Interviewer: The target is a bacterial 4Fe-4S ferredoxin-type domain-containing protein: MDRSRRNFCLGAGAATIGAATVAAMPTAAAPGAAPLRRDGDPAHRWAMVVDVGKCVGCQACTVACIMENDVPENSFRTIVSTYEVTEQGKAGSYMLPRLCNHCEDPPCIPVCPTGATFQRRDGIVVVDNTVCVGCAYCVQACPYDARFINHETQTADKCTFCVHRVEAGLLPACVETCVGGARIFGDLNDPDSAVATLVREENPKVLKPEQGTQPRVFYLGLDPRFQGKVDGTPTLWRPSRETHTQAHAEKEHA

The starting nanobody is: EVQLVESGGGLVQAGGSLRLSCAASGFVSGPGYIGWYRQAPGKQRVVVASIFDDGTTYYPDSVKGRFTISRDNAKNTVYLQMNSLKPEDTAVYYCAKVSIESSGVKRHWGQGTQVTVSS

Predicted structure:
């Protein structure tokens, strides 16, 4: 049941009596409510721009997402993938923040046999885990490796753009914690928003454009050599020296 | 090319039964499922039954216990047995074959068959 994530997001209160009984700003959704297809204001089109050049790979976004959304162990809704590259004879690191792209034409929706995966009226793609049967077809269908089976609920799980925060007027947790300003979130339908301005003026790229999914996560500073480097098992920063020259965590191929 | 042809719709009184058929032709590779969907006037098309390649099934609560999906592999046909029909079951019923192929997700729809349940 997906109620714990929404209750946790609404738990921004400062209660002291049995401290777990009061949430300070419970405006997003009723406890235990499954997402509905009619959810979302169609006047909005939520999107994110990721400026790769401002990312230092600290993984603060990963940790904030885990805490905000109660992400289970060894699973990630968002993570920063690290690649070791050689350019002009010098070794260096390339950081690629990854999350669900909330596509306009997402392959995860038609593949879902129960209708559990659907797109809200505001473009956010969600999973109703009360009807999900855990078949993992959506995990196979996603070209961005942005979905997983939550081992605690036995249902598909993914980034929601923190819709519970967004509907309360807050930024997604991964955006709010990014001190480098690498993640910019907003409404593409608001021409004065930062994301609309960046998309219009900076010509950002998307991951795997040949897939035709029409992503709503855009990248500034994305090197074409790494547009397809979204596959595989994500890794957190580690003290070991066992880094591959081009970090291919896992394949989508085969 | 995958082609799906639904049949078996019609007019039935509340409490009655109908059996829909979805005859499939064409080759499809990769894991997938066949589903029955319905669309009432002015409403979204919604799933009412699914049968996976391994034979397991899914039903939403609105039809669970009344509808049964089954497959006859020899005839390449999927059936939807609808019992205890209610006026709210009135809709155009579609079958669809969904598969995950190397080129992406493919979904193939039938033309639909009308089911009308009179009160």
């Amino acid at each position: 049941m997906d109620r714990s994530r929404r209750n946790f997001c609404l738990g921004a209160g400062a209660a002291t009596i049995g401290a777990a009984t009061v949430a300070a700003m419970p405006t997003a959704a009723a406890p235990g409510a499954a997402p509905l297809r009619r959810d979302g204001d169609p006047a909005h089109r939520w999107a994110m721009v990721v400026d790769v050049g401002k990312c230092v790979g600290c993984q603060a976004c990963t940790v904030a997402c885990i805490m905000e959304n109660d992400v289970p162990e060894n699973s990630f809704r968002t993570i920063v993938s690290t690649y070791e590259v050689t350019e002009q004879g010098k070794a260096g690191s390339y950081m690629l923040p990854r999350l669900c792209n909330h596509c306009e034409d997402p392959p995860c929706i038609p593949v879902c046999p129960t209708g559990a995966t659907f797109q809200r009226r505001d473009g956010i793609v969600v999973v109703d885990n009360t009807v999900c049967v855990g078949c993992a077809y959506c995990v196979q269908a996603c070209p961005y490796d942005a979905r997983f089976i939550n081992h605690e609920t036995q249902t598909a799980d993914k980034c929601t753009f923190c819709v519970h925060r967004v509907e309360a007027g807050l930024l997604p947790a991964c955006v709010e914690t990014c001190v480098g300003g690498a993640r910019i979130f907003g409404d593409l339908n608001d021409p004065d928003s930062a994301v609309a301005t960046l998309v219009r003026e900076e010509n950002p790229k998307v991951l795997k454009p040949e897939q035709g999914t029409q992503p709503r996560v855009f990248y500034l500073g994305l090197d074409p050599r790494f547009q397809g480097k979204v596959d595989g098992t994500p890794t957190l920063w580690r003290p070991s020296r066992e880094t591959h020259t081009q970090a291919h965590a896992e394949k989508e191929h085969a | 090319e995958v082609q799906l042809v639904e049949s078996g719709g019609g007019l039935v009184q509340a409490g009655g039964s109908l059996r829909l058929s979805c005859a499939a032709s064409g080759f499809v590779s990769g894991p997938g499922y066949i589903g029955w969907y319905r669309q009432a006037p002015g409403k979204q098309r919604v799933v009412v039954a699914s049968i996976f390649d391994d034979g397991t099934t899914y039903y939403p609560d609105s039809v669970k216990g009344r509808f049964t999906i089954s497959r006859d592999n020899a005839k390449n046909t999927v059936y939807l047995q609808m019992n205890s029909l209610k006026p709210e079951d009135t809709a155009v019923y579609y079958c669809a074959k969904v598969s995950i192929e190397s080129s992406g997700v493919k979904r193939h729809w039938g033309q639909g068959t009308q089911v009308t349940v009179s009160s």

Designer: All the structures and outcomes here are computed, not measured, with each design judged at its predicted interface.

Interviewer: Numbering sequentially along each chain, what does Y33F in the binder's CDR1 do?

Designer: It is predicted to improve binding and becomes the baseline. Y33 hydrogen-bonds to the backbone of target P110 and C112. F33 gives up those bonds but keeps the ring against target V111, C112, P113 and Y137. In this largely nonpolar patch, the hydroxyl's bonds may not repay the cost of taking it out of water.

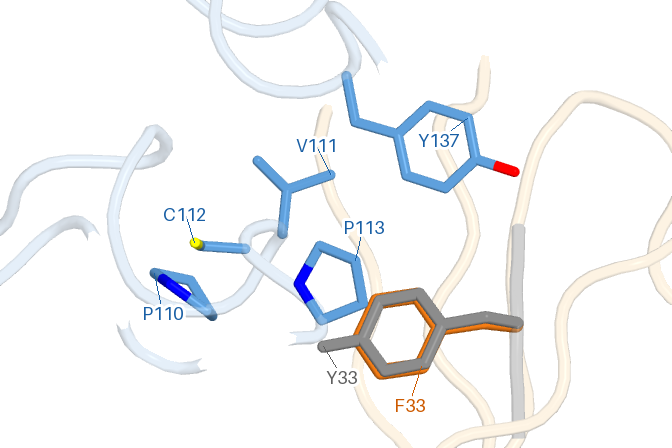
Y33F beside target P110, V111, C112, P113 and Y137, with the old side chain gray, the new one orange and target residues blue. Dashes in these pictures mark polar contacts in a single prediction; the text goes by what most predictions agree on, which may be fewer bonds.

Interviewer: What about R107N, in CDR3?

Designer: It comes out ahead in the prediction and is kept. R107 rests against target P110, whereas the shorter N107 only grazes P110 and V111. Elsewhere, binder Y37 gains a hydrogen bond to the P110 backbone and binder F52 meets target Y137, while binder I100 loses target V111 and Q140. Removing a long, charged side chain may let the surrounding surface settle more comfortably.

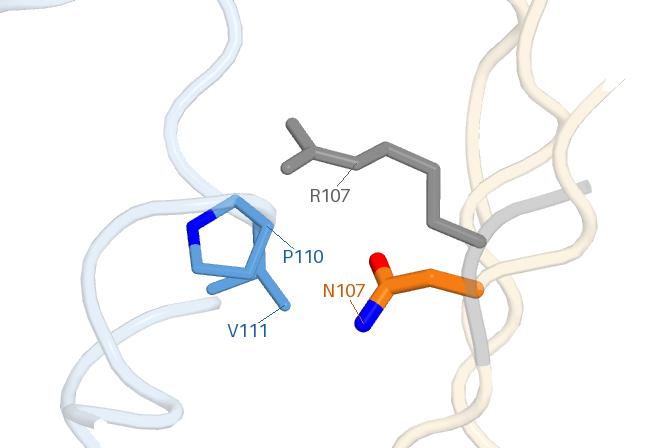
R107N with target P110 and V111.

Interviewer: How does P31I in CDR1 fare?

Designer: It is computed to be unfavorable, so proline stays. P31 has no consistent contact with the target. I31 reaches target Y137, but binder Y58 loses target V133. Proline's influence on loop shape may be worth more than the added contact.

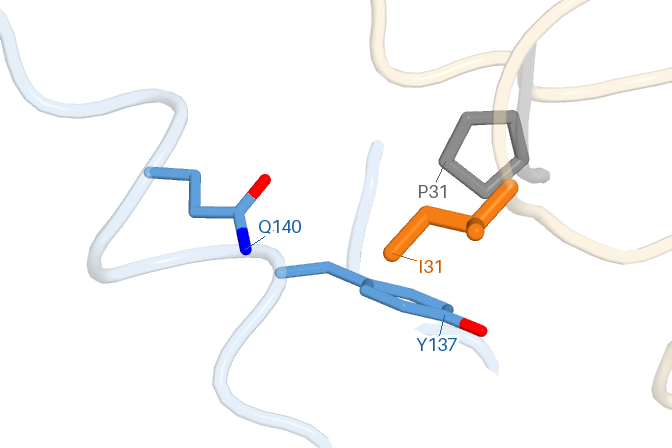
P31I with target Y137 and Q140.

Interviewer: And S50F, in CDR2?

Designer: It is predicted to be strongly deleterious and is dropped. S50 sits against target P113 and hydrogen-bonds to its backbone. With F50, the nanobody cannot be placed reliably, so there are no new contacts to interpret. Phenylalanine lacks the hydroxyl and probably needs more room than the site offers.

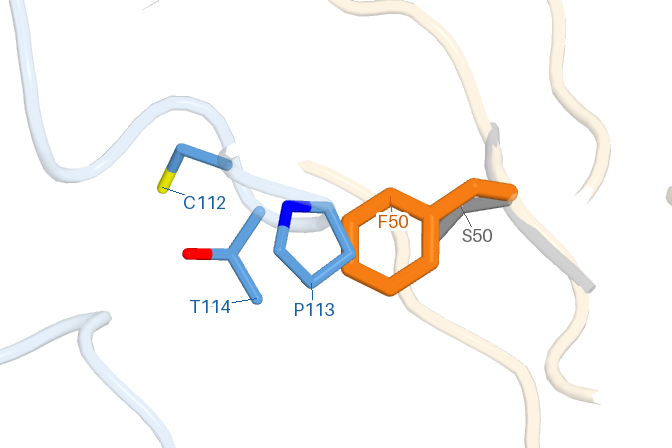
S50F laid onto the baseline pose, with target C112, P113 and T114.

Interviewer: What happens with S50Y?

Designer: It also falls far behind in the prediction, and serine stays. Again, no trustworthy arrangement of the complex emerges. Tyrosine has a hydroxyl, but at the far end of a large ring, presumably too distant to reproduce serine's bond to target P113.

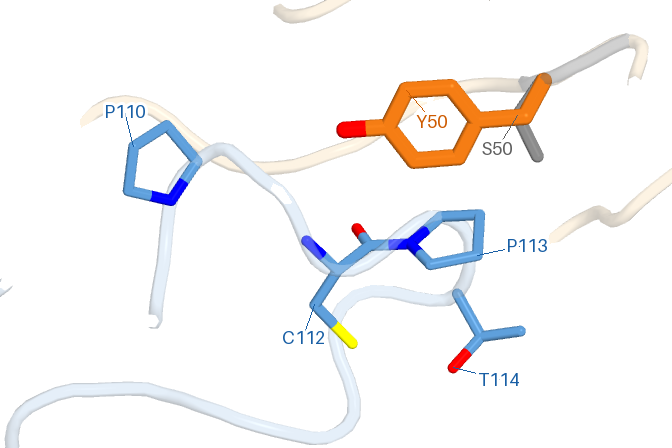
S50Y laid onto the baseline pose, with target P110, C112, P113 and T114.

Interviewer: What does I100P do in CDR3?

Designer: It is expected to help greatly and joins the baseline. Proline lies against target Y137, just as isoleucine does. The difference appears nearby, where binder E101 and G104 both gain backbone hydrogen bonds to target Q140. Proline restricts the backbone, so it plausibly holds the loop in a shape that presents those groups to the glutamine.

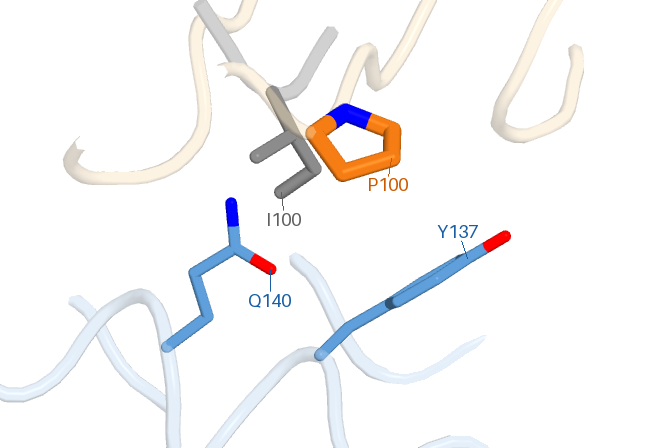
I100P with target Y137 and Q140.

Interviewer: And P100Y at that same position?

Designer: That is predicted to impair binding severely, so P100 remains. Y100 contacts target Q140 as well as Y137, and binder V47 picks up target P113. However, both backbone bonds to Q140 disappear, and binder F33 loses target C112. Neither isoleucine nor tyrosine supports those bonds, which suggests that loop shape matters more here than side-chain surface.

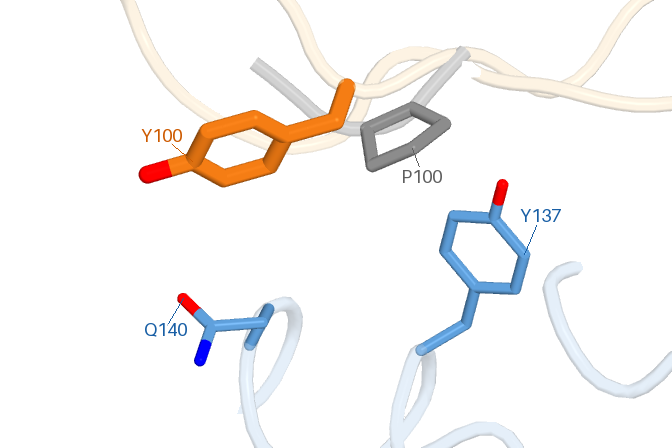
P100Y with target Y137 and Q140.

Interviewer: How does the design with F52L in CDR2 compare?

Designer: It is predicted to be neutral and is not carried forward. F52 leans on target P113 and Y137, while the smaller leucine only brushes P113. The ring's contacts seem to add little overall.

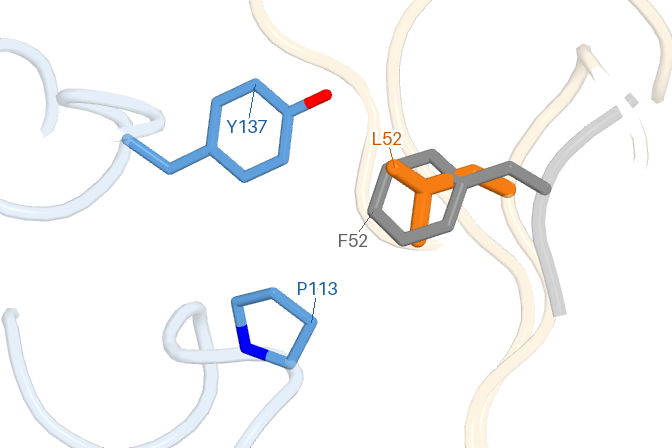
F52L with target P113 and Y137.

Interviewer: What about F52S?

Designer: It comes out about level in the prediction, leaving the baseline as it is. Serine makes no lasting target contact, and binder G32 loses its backbone hydrogen bond to target Y137. Position 52 apparently needs neither a ring nor a hydrophobic side chain.

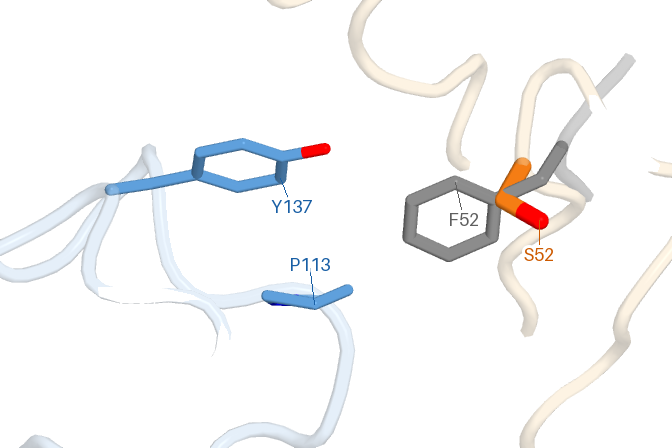
F52S with target P113 and Y137.

Interviewer: Back in CDR1, what comes of F33W?

Designer: It is expected to hurt, so F33 stays. Tryptophan keeps phenylalanine's partners and adds a hydrogen bond to the backbone of target V111. In the binder's framework, V47 gains target P113, but Q44 loses its hydrogen bond to target Q119 and W109 comes away from target P110. The larger ring may shift how the framework sits. As with tyrosine, extra hydrogen bonding here does not make a better design.

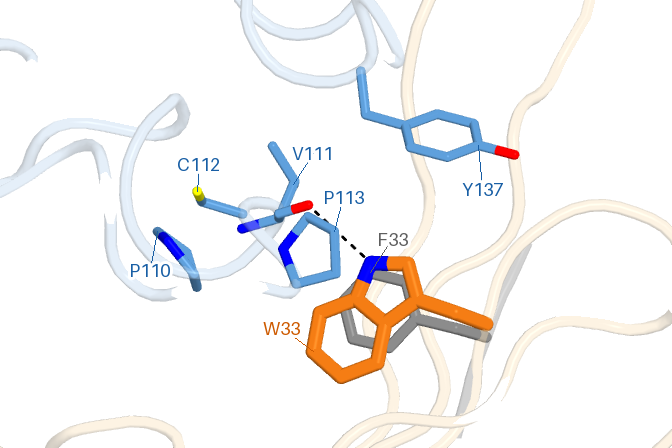
F33W with target P110, V111, C112, P113 and Y137.

Interviewer: What does G104Y in CDR3 do?

Designer: It is computed to be neutral, and glycine is retained. Both residues hydrogen-bond to target Q140 through the backbone, and the ring finds no additional partner.

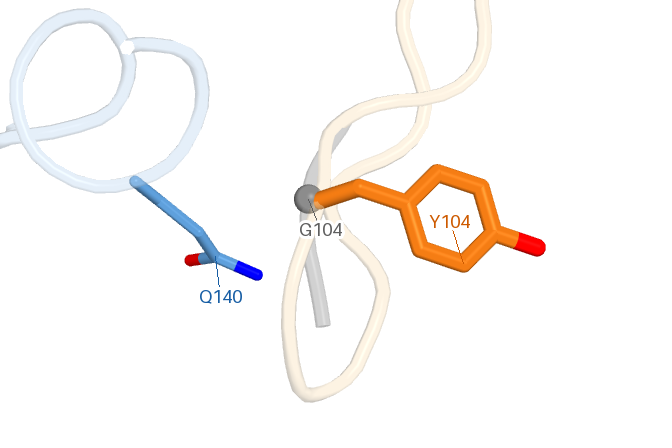
G104Y with target Q140.

Interviewer: And Y58M, in CDR2?

Designer: It is expected to make little difference, so tyrosine stays. Y58 covers target T114 and V133, and methionine keeps both while also reaching target P113. A flexible nonpolar chain seems to serve about as well as the ring.

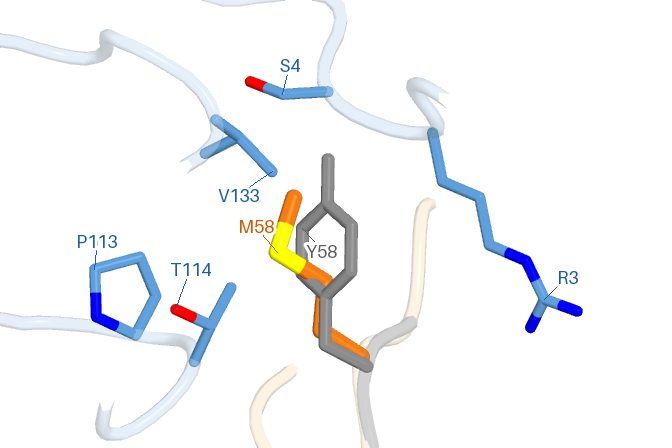
Y58M with target R3, S4, P113, T114 and V133.

Interviewer: How does E101F in CDR3 fare?

Designer: It roughly ties with the baseline in the prediction and is not adopted. The backbone bond to target Q140 survives the change from an acidic side chain to an aromatic one, suggesting that the charge contributes little.

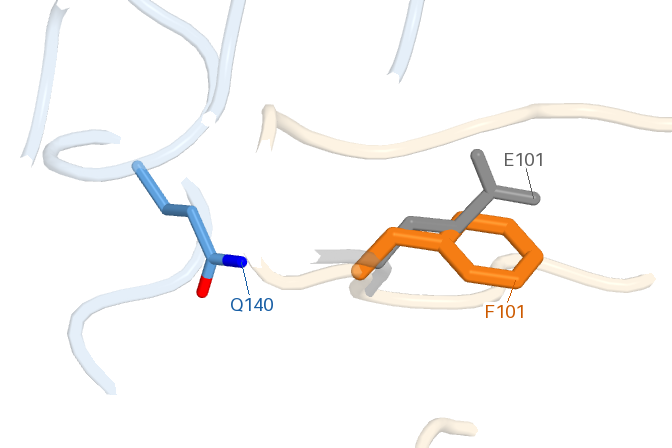
E101F with target Q140, the old binder laid onto the new pose.

Interviewer: What about S50R, in CDR2?

Designer: It is computed to be highly unfavorable, and S50 is kept. Where serine fits against target P113 and bonds to its backbone, arginine yields no dependable model of the complex. It is flexible and charged, unlike the two aromatics, so bulk and the loss of serine's short-range bond are the likely shared problems.

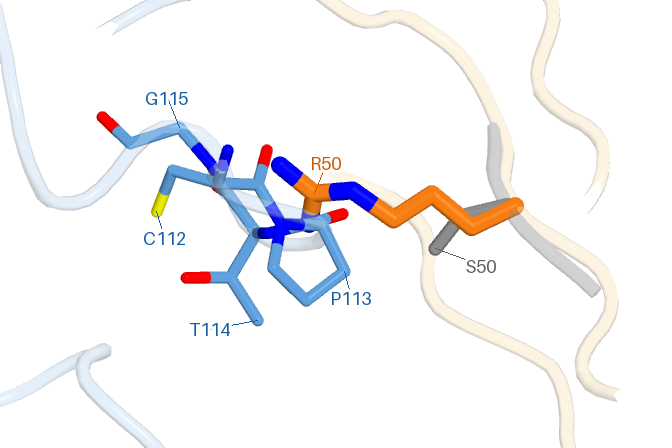
S50R laid onto the baseline pose, with target C112, P113, T114 and G115.

Interviewer: And G104E, in CDR3?

Designer: That change is predicted to be neutral, and the baseline stands. Glutamate makes the same backbone bond to target Q140 as glycine and tyrosine, which fits a position that works through its main chain.

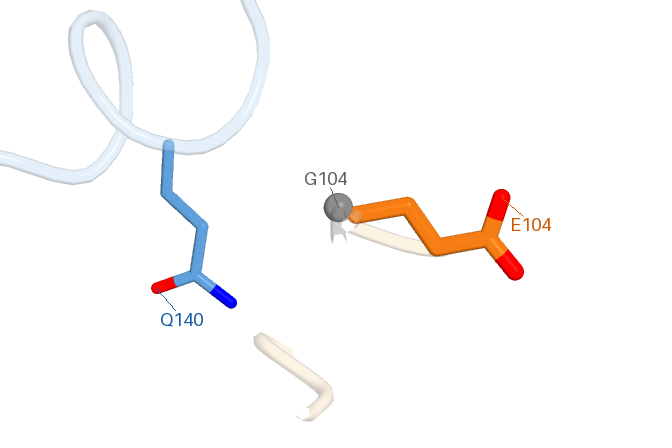
G104E with target Q140.

Interviewer: What happens with G32F, in CDR1?

Designer: It is expected neither to help nor to hurt, so glycine remains. G32's backbone bond to target Y137 gives way to a glancing contact from F32. Binder V98 and V105 gain contact with Y137, while binder F33 loses target C112. These gains and losses may roughly cancel.

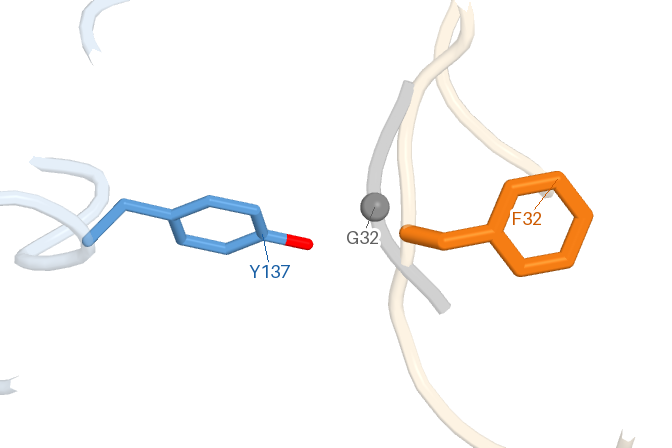
G32F with target Y137.

Interviewer: Which design is best overall?

Designer: Y33F+R107N+I100P, which comes out far ahead of the start in the prediction and has a confidently modelled interface: EVQLVESGGGLVQAGGSLRLSCAASGFVSGPGFIGWYRQAPGKQRVVVASIFDDGTTYYPDSVKGRFTISRDNAKNTVYLQMNSLKPEDTAVYYCAKVSPESSGVKNHWGQGTQVTVSS

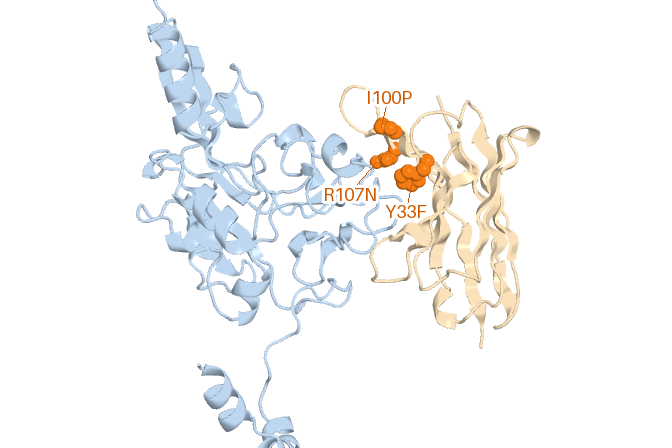
The whole complex, with the target pale blue, the binder pale orange and the side chains of Y33F+R107N+I100P as orange spheres.

Interviewer: So what does this target want from a binder?

Designer: The predictions favor a close fit to two target features, the loop from P110 to T114 and the helix bearing Y137 and Q140. Binder position 33 bridges them, with phenylalanine preferred over tyrosine or tryptophan. Against the loop, the favored binder residues are a small, hydrogen-bonding serine at 50 and asparagine rather than arginine at 107. Against the helix, proline at 100 is favored, probably because it sets up the backbone bonds from binder positions 101 and 104 to Q140. The binder's framework takes part too, with Y37 and W109 on target P110, V47 on target T114 and Q44 bonded to target Q119.

Binder positions 32, 52, 58, 101 and 104 each tolerate the replacements tried, without a predicted gain. The predictions argue against bulky side chains at 50, and against trading the prolines at 31 and 100 for larger residues, even ones that touch more of the target.